# Side-chain swaps in a minibinder against a Bythopirellula protein

The target was a carboxypeptidase regulatory-like domain-containing protein from Bythopirellula, possibly just one domain of it.

Target sequence: MWVATLAGCSKQAEKTAVSGVVSLDGEPVEDGQVSFEPVQGESGKMEFGIIVDGTYSIPAEFGLVPGEYLVRITGNRATGKKAKPDAFTEASQGASLDIMEQYIPPQFNTGSSLKVQIDPVEYLQQDFELISE

Starting binder: SEEMKEELKSFMRNFLFFLERVGNPKVDRTIRKIIQVIPLIEKLDEEQVEKLSEAFEEMKEEVIEELNQ

Predicted starting complex, target first:
């Protein structure tokens, strides 16, 4: 029996909005990125969320087609040095000139084997509590 | 105006995905710039979005030329 009673026939269920917290060894990742790459054979496309103050949010408009994804996570922290302005950062009207360094271990980005299943729901909380060991 | 912002975000996101897959340290700084700028787009007016779009295209061309060396 097909049952549409819960959603009132929501067509937006084709993509899942995803949000969550990201930490490394118990510390929030305050600046970074989480990317979701569909594994081979899936119909979705790569999407990403920008990490701000330990959380990321991918709204339904840019949401994930349900399926299995390879996840890559990068994080940035200030080195204490400043970059020179350029046309791109000046045009942004607020970009920080802090020189940042990526500090998330490579097993969570360039060498990632993190895989997640994105369920066919309207909203999914997907947290990443990374351990550097 | 909102359409322009969303279109620009899409172009930047696509280039960001390309750069992340290149795996070359030369693009790391560019990746960080793009990540930082995307959330700022919401606060820009139409003229500022156009100027940012032009600057983005110039940066994209420069990065691609550098990678082809």
């Amino acid at each position: 029996m097909w049952v549409a009673t819960l959603a009132g026939c929501s067509k937006q269920a084709e993509k899942t909005a995803v949000s969550g917290v990201v930490s490394l060894d118990g510390e929030p990742v305050e600046d970074g990125q989480v990317s979701f790459e569909p594994v081979q054979g899936e119909s979705g496309k790569m999407e990403f969320g920008i990490i701000v103050d330990g959380t990321y949010s991918i709204p339904a408009e840019f949401g994930l087609v349900p399926g299995e994804y390879l996840v890559r996570i990068t994080g940035n922290r200030a080195t204490g040095k400043k970059a020179k302005p350029d046309a791109f950062t000046e045009a942004s009207q607020g970009a920080s000139l802090d020189i940042m360094e990526q500090y998330i271990p490579p097993q969570f980005n360039t060498g990632s084997s993190l895989k997640v299943q994105i369920d066919p729901v309207e909203y999914l909380q997907q947290d990443f509590e990374l351990i550097s060991e | 105006s909102e359409e322009m912002k969303e279109e620009l975000k899409s172009f930047m996101r696509n280039f960001l995905f390309f750069l992340e897959r290149v795996g070359n340290p030369k693009v790391d700084r560019t990746i960080r710039k793009i990540i930082q700028v995307i959330p700022l787009i919401e606060k820009l007016d139409e003229e500022q979005v156009e100027k940012l779009s032009e600057a983005f295209e110039e940066m994209k061309e420069e990065v691609i030329e550098e990678l082809n060396q």

All structures and binding changes described here were computed, not measured.

## R32Q

Modelled with the target, the R32Q variant seemed a stronger binder. Arg32, in binder helix 2, had rested against the target's Asn76 and Met100. Glutamine kept the Met100 contact and hydrogen-bonded to its backbone, which probably explains the gain. This variant became the template, the design on which further swaps were made.

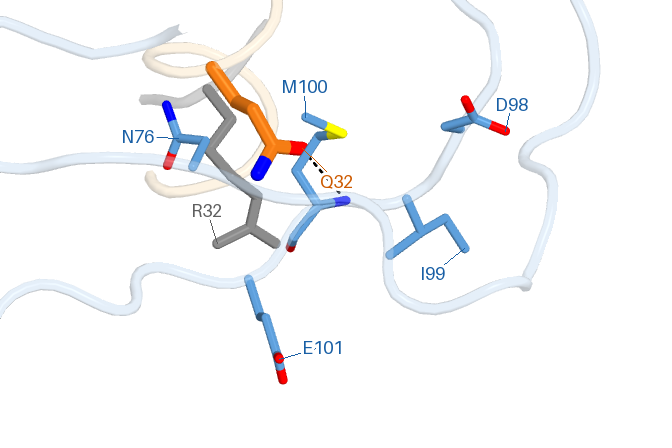
R32Q beside the target's Asn76 and Met100, with the old side chain gray, the new one orange and target residues blue. These views use one predicted model apiece and draw its polar contacts as dashes; the discussion ignores those that don't recur across predictions.

## F56W

F56W gave a weaker predicted binder than the template. Either ring at this helix 3 position lay against the target's Phe88, but with tryptophan the binder's Ile34 lost Phe88 and its Leu40 lost the target's Gly94 and Ala95. The larger ring probably disturbed its neighbours' packing.

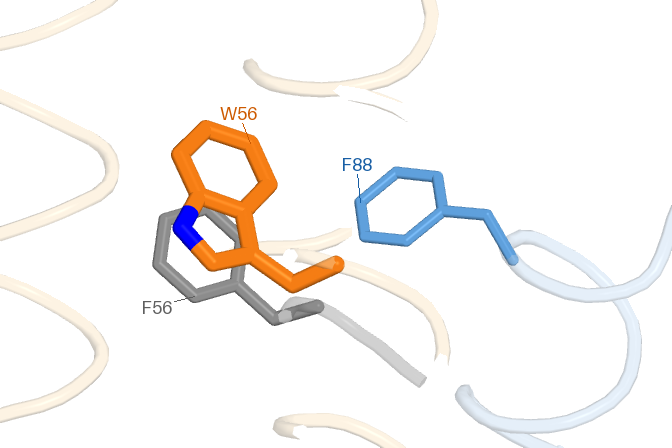
F56W with the target's Phe88.

## Q32L

The expected effect of Q32L on affinity was detrimental. Leucine only grazed the target's Asn76 and Met100, and it could not make glutamine's hydrogen bond to the Met100 backbone. The position seemed to favor a polar tip, and Gln32 stayed.

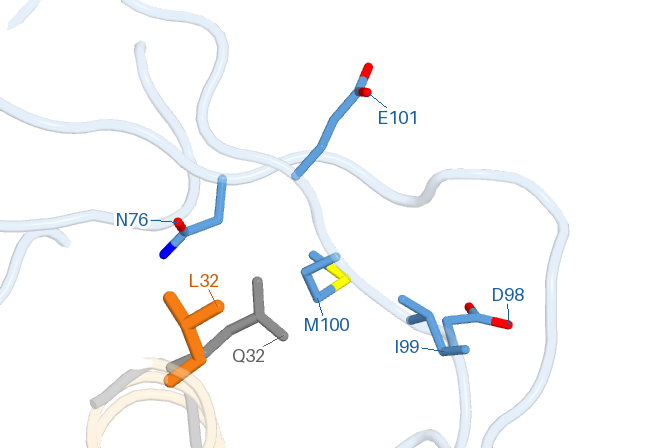
Q32L near the target's Asn76 and Met100.

## I35K and Q36K

In the model, I35K with Q36K severely impaired recognition of the target. In helix 2, Ile35 had packed against the target's Gly32, Gln33 and Ile50, while Gln36 had hydrogen-bonded to the target's Ser96 backbone. The double variant had no reliable placement, and this result alone could not show which lysine was responsible.

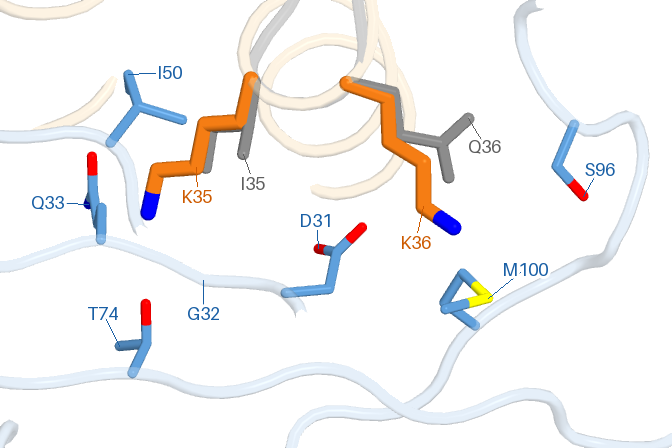
I35K and Q36K laid onto the earlier pose, near the target's Gln33, Ile50 and Ser96.

## Q48D

Computationally, Q48D looked like a wash. In helix 3, Gln48 had leaned on the target's Gln93, and aspartate hydrogen-bonded to it instead. One contact apparently compensated for the other, and the template kept glutamine.

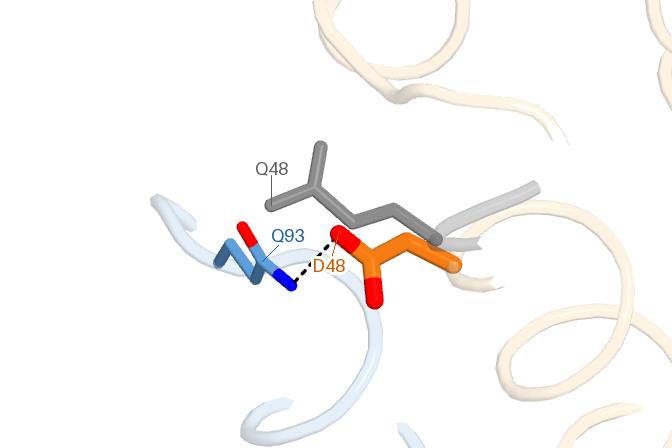
Q48D with the target's Gln93.

## R29D and Q32L

With R29D and Q32L, the binder's predicted hold was far weaker, and no dependable pose emerged. Arg29, in helix 2, had made no steady contact, whereas Gln32 had bonded to the target's Met100 backbone. Q32L alone had cost less, so aspartate probably added to the damage, perhaps through repulsion from the target's nearby Asp98.

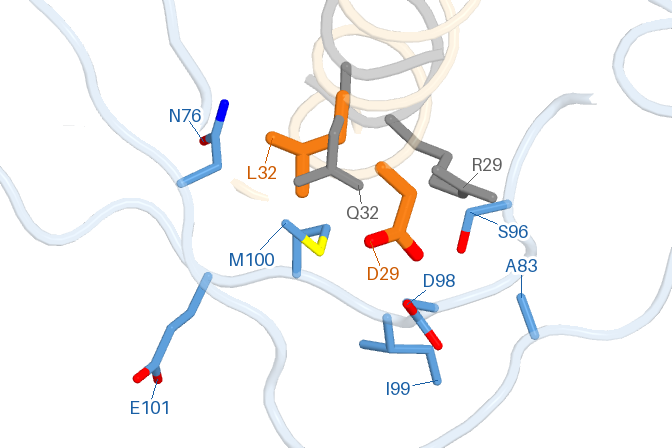
R29D and Q32L near the target's Ala83, Asp98 and Met100.

## E20D

The modelled E20D variant seemed no different as a binder. Glu20, in helix 1, had hydrogen-bonded to the target's Gln33, while the shorter aspartate merely brushed that residue and Met46. The bond evidently contributed little, though Glu20 was retained.

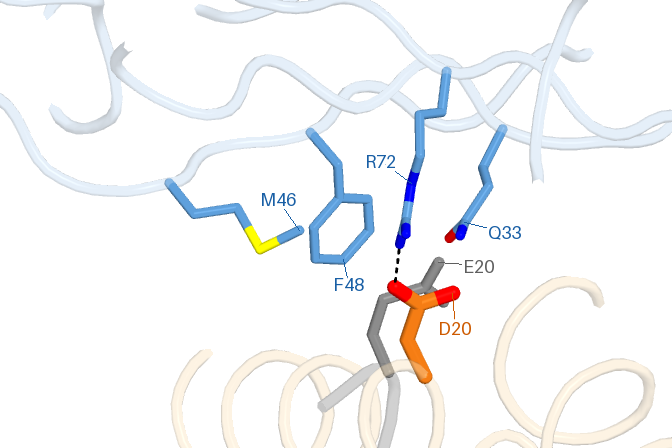
E20D near the target's Gln33 and Met46.

## L52A

The binder with L52A was predicted to be weaker than the template. From helix 3, Leu52 had covered the target's Phe88, Ala91 and Ser92. With alanine, the complex could not be placed with confidence, plausibly because a methyl group was too small to fill that space.

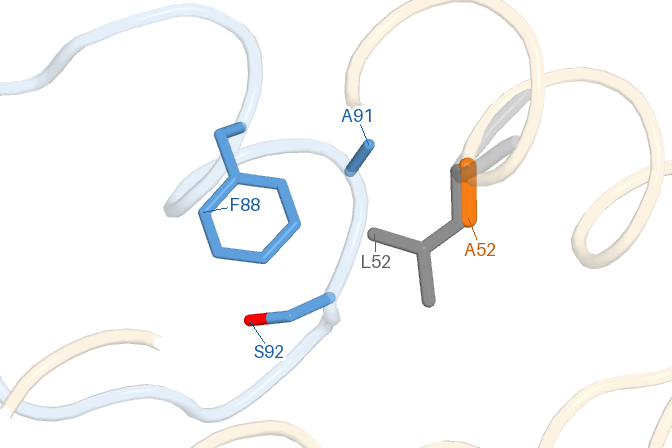
L52A laid onto the earlier pose, by the target's Phe88, Ala91 and Ser92.

## I35K

On its own, I35K was computed to reduce affinity. Lysine traded isoleucine's packing on the target's Gly32, Gln33 and Ile50 for a salt bridge to Asp31. Binder helix 1 also lost contacts, including the bond from Arg13 to the target's Phe48 backbone. Despite another new salt bridge, from binder Arg21 to target Glu47, charge seemed a poor substitute for that packing.

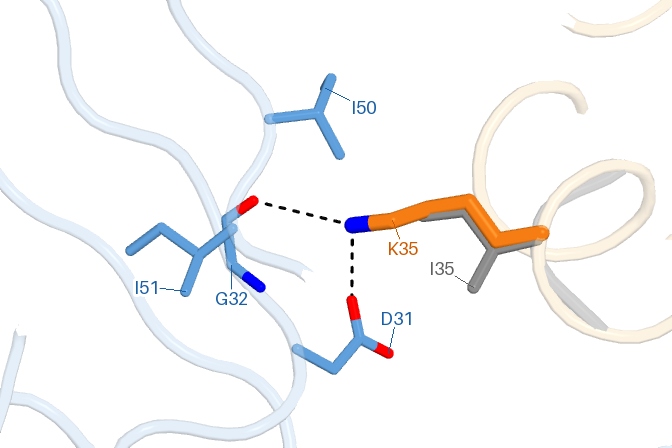
I35K near the target's Asp31 and Ile50, with the old binder laid onto the new pose.

## Q36K

According to the model, Q36K probably enhanced recognition. Lysine gave up glutamine's bond to the target's Ser96 backbone and only skimmed Asp31, Ala95 and Ser96, so its own contacts did not explain the gain. However, binder Arg29 now bonded to the target's Ser96 and Asp98 backbones, and extra positive charge may have suited this acidic neighbourhood. The variant became the template, and in hindsight I35K looked like the main liability in the double lysine variant.

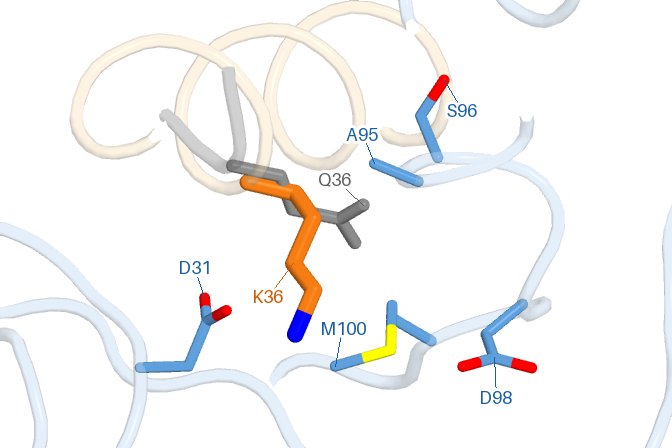
Q36K among the target's Asp31, Ala95, Ser96 and Asp98.

## M59F

In the calculation, M59F looked like a major downgrade. Both side chains at this helix 3 position touched the target's Phe88, but with phenylalanine the binder's Lys33 lost that ring and Arg29 lost its backbone bonds. Other contacts formed, yet flexible methionine seemed to fit this crowded spot better than a rigid ring.

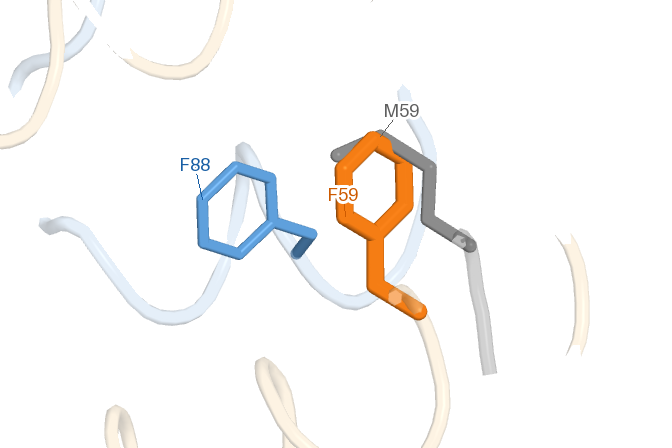
M59F with the target's Phe88.

## L16I

L16I weakened the binder's modelled grip. Leu16, in helix 1, had reached the target's Gln33 and Phe48, whereas isoleucine reached only Phe48, and binder Arg29 again lost its backbone bonds. The two side chains are isomers, so shape was the likely cause: isoleucine branches closer to the backbone and is less comfortable in a helix.

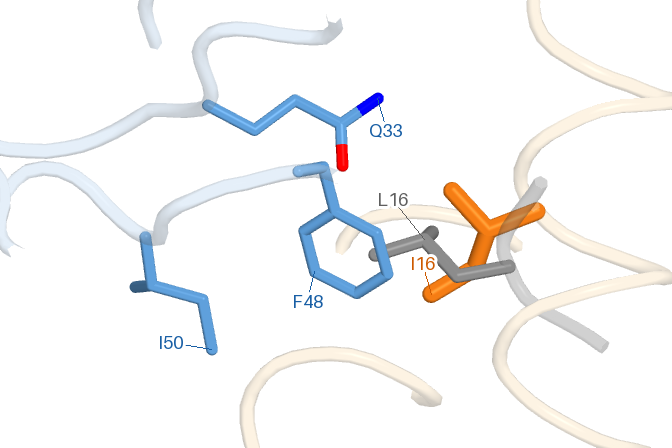
L16I near the target's Gln33 and Phe48.

## A55M

The A55M variant appeared a much weaker binder in the modelled complex. Ala55, in helix 3, had sat against the target's Ala87 and Phe88, and methionine added Ala91. But the salt bridge from binder Arg13 to target Glu47 disappeared, along with Arg29's backbone bonds. Extra bulk at a close approach probably shifted the whole binder.

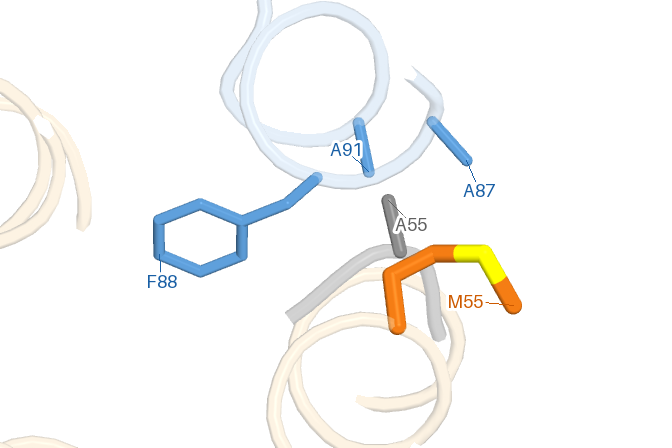
A55M against the target's Ala87, Phe88 and Ala91.

## E6K and I35L

Together, E6K and I35L gave a stronger predicted binder, which became the template. In helix 1, Glu6 had sat near a like charge, the target's Glu61. Lysine packed against that residue instead, while binder Lys9 formed a salt bridge to it and joined binder Ser10 on the target's Phe62. Leu35 kept the target's Ile50 but lost Gly32, and binder Arg29's backbone bonds were lost too. Relief of charge repulsion was a plausible explanation, but neither swap was tested alone.

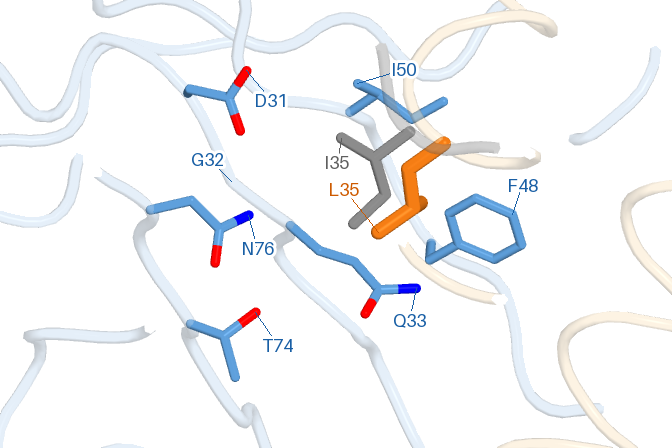
I35L near the target's Gly32, Gln33 and Ile50.

## K36A

The predicted effect of K36A on affinity was strongly detrimental. In this template, Lys36 lay against the target's Ser96 and Met100 and hydrogen-bonded to the Asp98 backbone. Alanine made only a glancing contact with the target's Ala95, suggesting that lysine's reach and charged tip mattered.

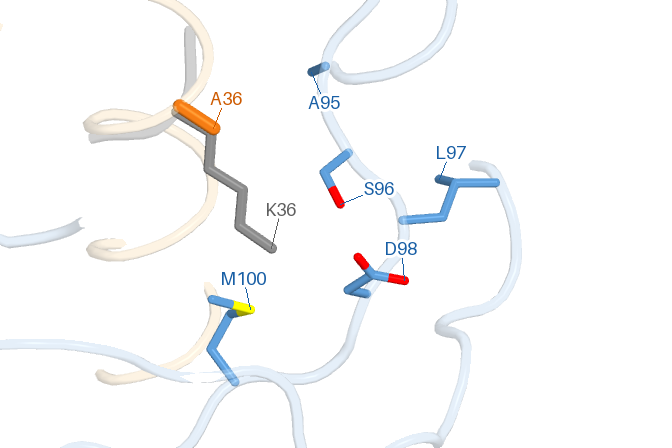
K36A beside the target's Ala95, Ser96, Asp98 and Met100.

## R13E

By the model's estimate, R13E badly impaired recognition, leaving no trustworthy pose. From helix 1, Arg13 had formed a salt bridge with the target's Glu47, bonded to the Phe48 backbone and packed against Phe48 and Phe62. Glutamate could supply neither polar interaction and would probably have repelled Glu47.

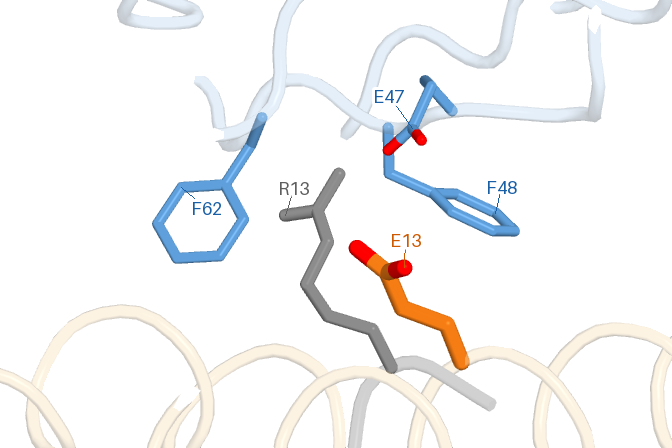
R13E near the target's Glu47, Phe48 and Phe62.

## V37Y

When modelled, V37Y looked like a steep downgrade. Val37, in helix 2, had nestled against the target's Phe88 and Ser92. The tyrosine variant had no convincing placement, most likely because a space suited to valine could not hold an aromatic ring.

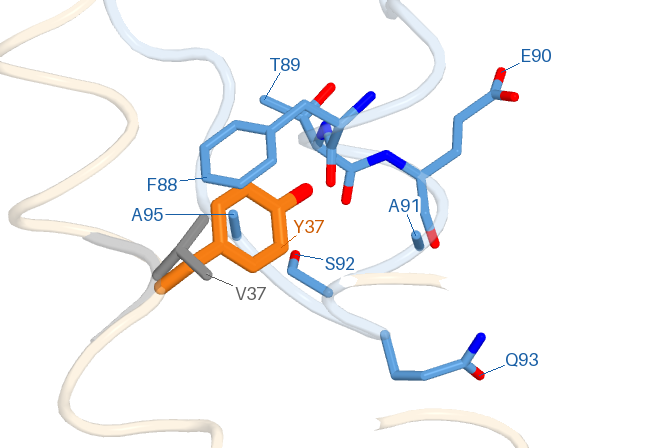
V37Y laid onto the earlier pose, near the target's Phe88 and Ser92.

## R29L

R29L strengthened the binder's predicted hold and was carried forward. In this template, Arg29 had only brushed the target's Ala83 and Ile99. Leucine packed against Ala83, and binder Lys36 gained a bond to the target's Ser96 backbone. A compact nonpolar group seemed to serve better here than an arginine whose bonds came and went.

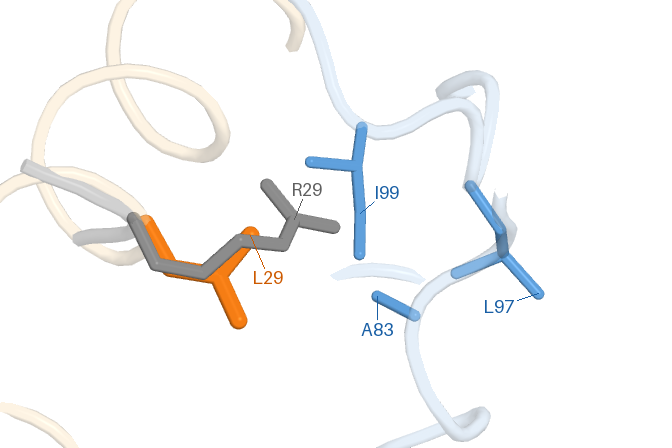
R29L near the target's Ala83 and Ile99.

## L35W

Modelled in the complex, the L35W variant seemed a far weaker binder. Leucine had touched the target's Ile50, and tryptophan added Gln33 and Phe48. However, binder Glu20 lost its bond to Gln33, and binder Glu42 came close to the target's similarly charged Glu61. As E20D had shown that bond to be dispensable, a bulky ring displacing the binder was the likelier cause.

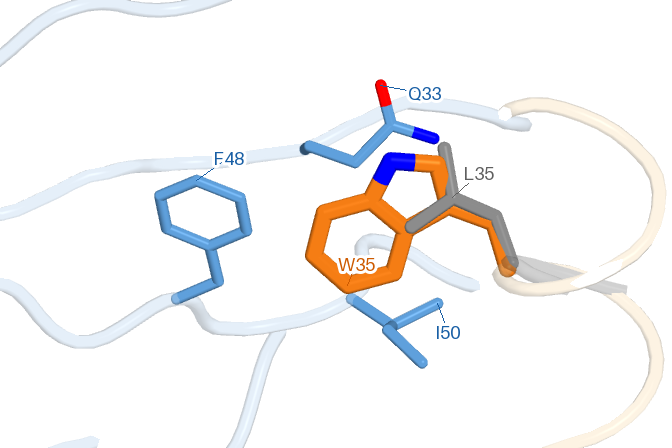
L35W against the target's Gln33, Phe48 and Ile50.

## The resulting design

The best design carried E6K, R29L, R32Q, I35L and Q36K. It was predicted to bind far better than the starting binder, with a confidently modelled interface.

Final binder: SEEMKKELKSFMRNFLFFLERVGNPKVDLTIQKILKVIPLIEKLDEEQVEKLSEAFEEMKEEVIEELNQ

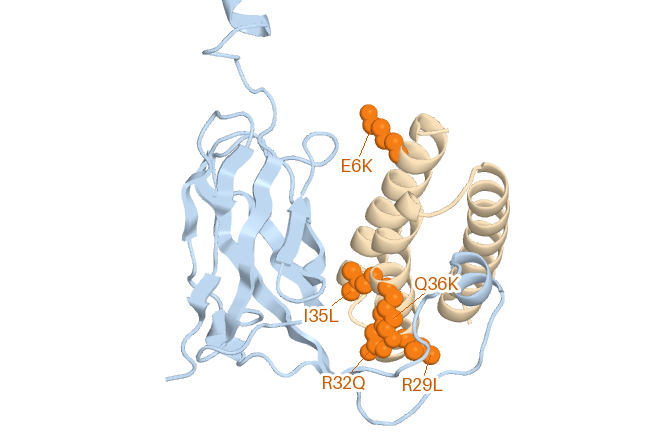
The whole final complex, with the target pale blue, the binder pale orange and side chains that differ from the start as orange spheres.

## What this target wants

The predictions favored a close nonpolar fit around the target's Phe88, supplied by the binder's Met12, Ile34, Val37, Leu52, Phe56 and Met59, with a small Ala55 alongside. On the target's Phe48 and Ile50 strands, they favored leucine at binder position 16 and leucine or isoleucine at 35.

The polar anchors were binder Arg13, engaging the target's Glu47 and Phe48, and binder Gln32 and Lys36, bonding to the target backbone between Ser96 and Met100. Leucine was preferred at binder position 29. Lysine at 6 plausibly suited the target's Glu61, though it was tested only alongside I35L. Binder positions 20 and 48 each tolerated aspartate.

The predictions argued against added bulk at binder positions 35, 37, 55, 56 and 59, against trimming 36 or 52 to alanine, and against lysine at 35 or negative charge at 13 and probably 29. Extra contacts did not help when they came at the expense of the surrounding fit.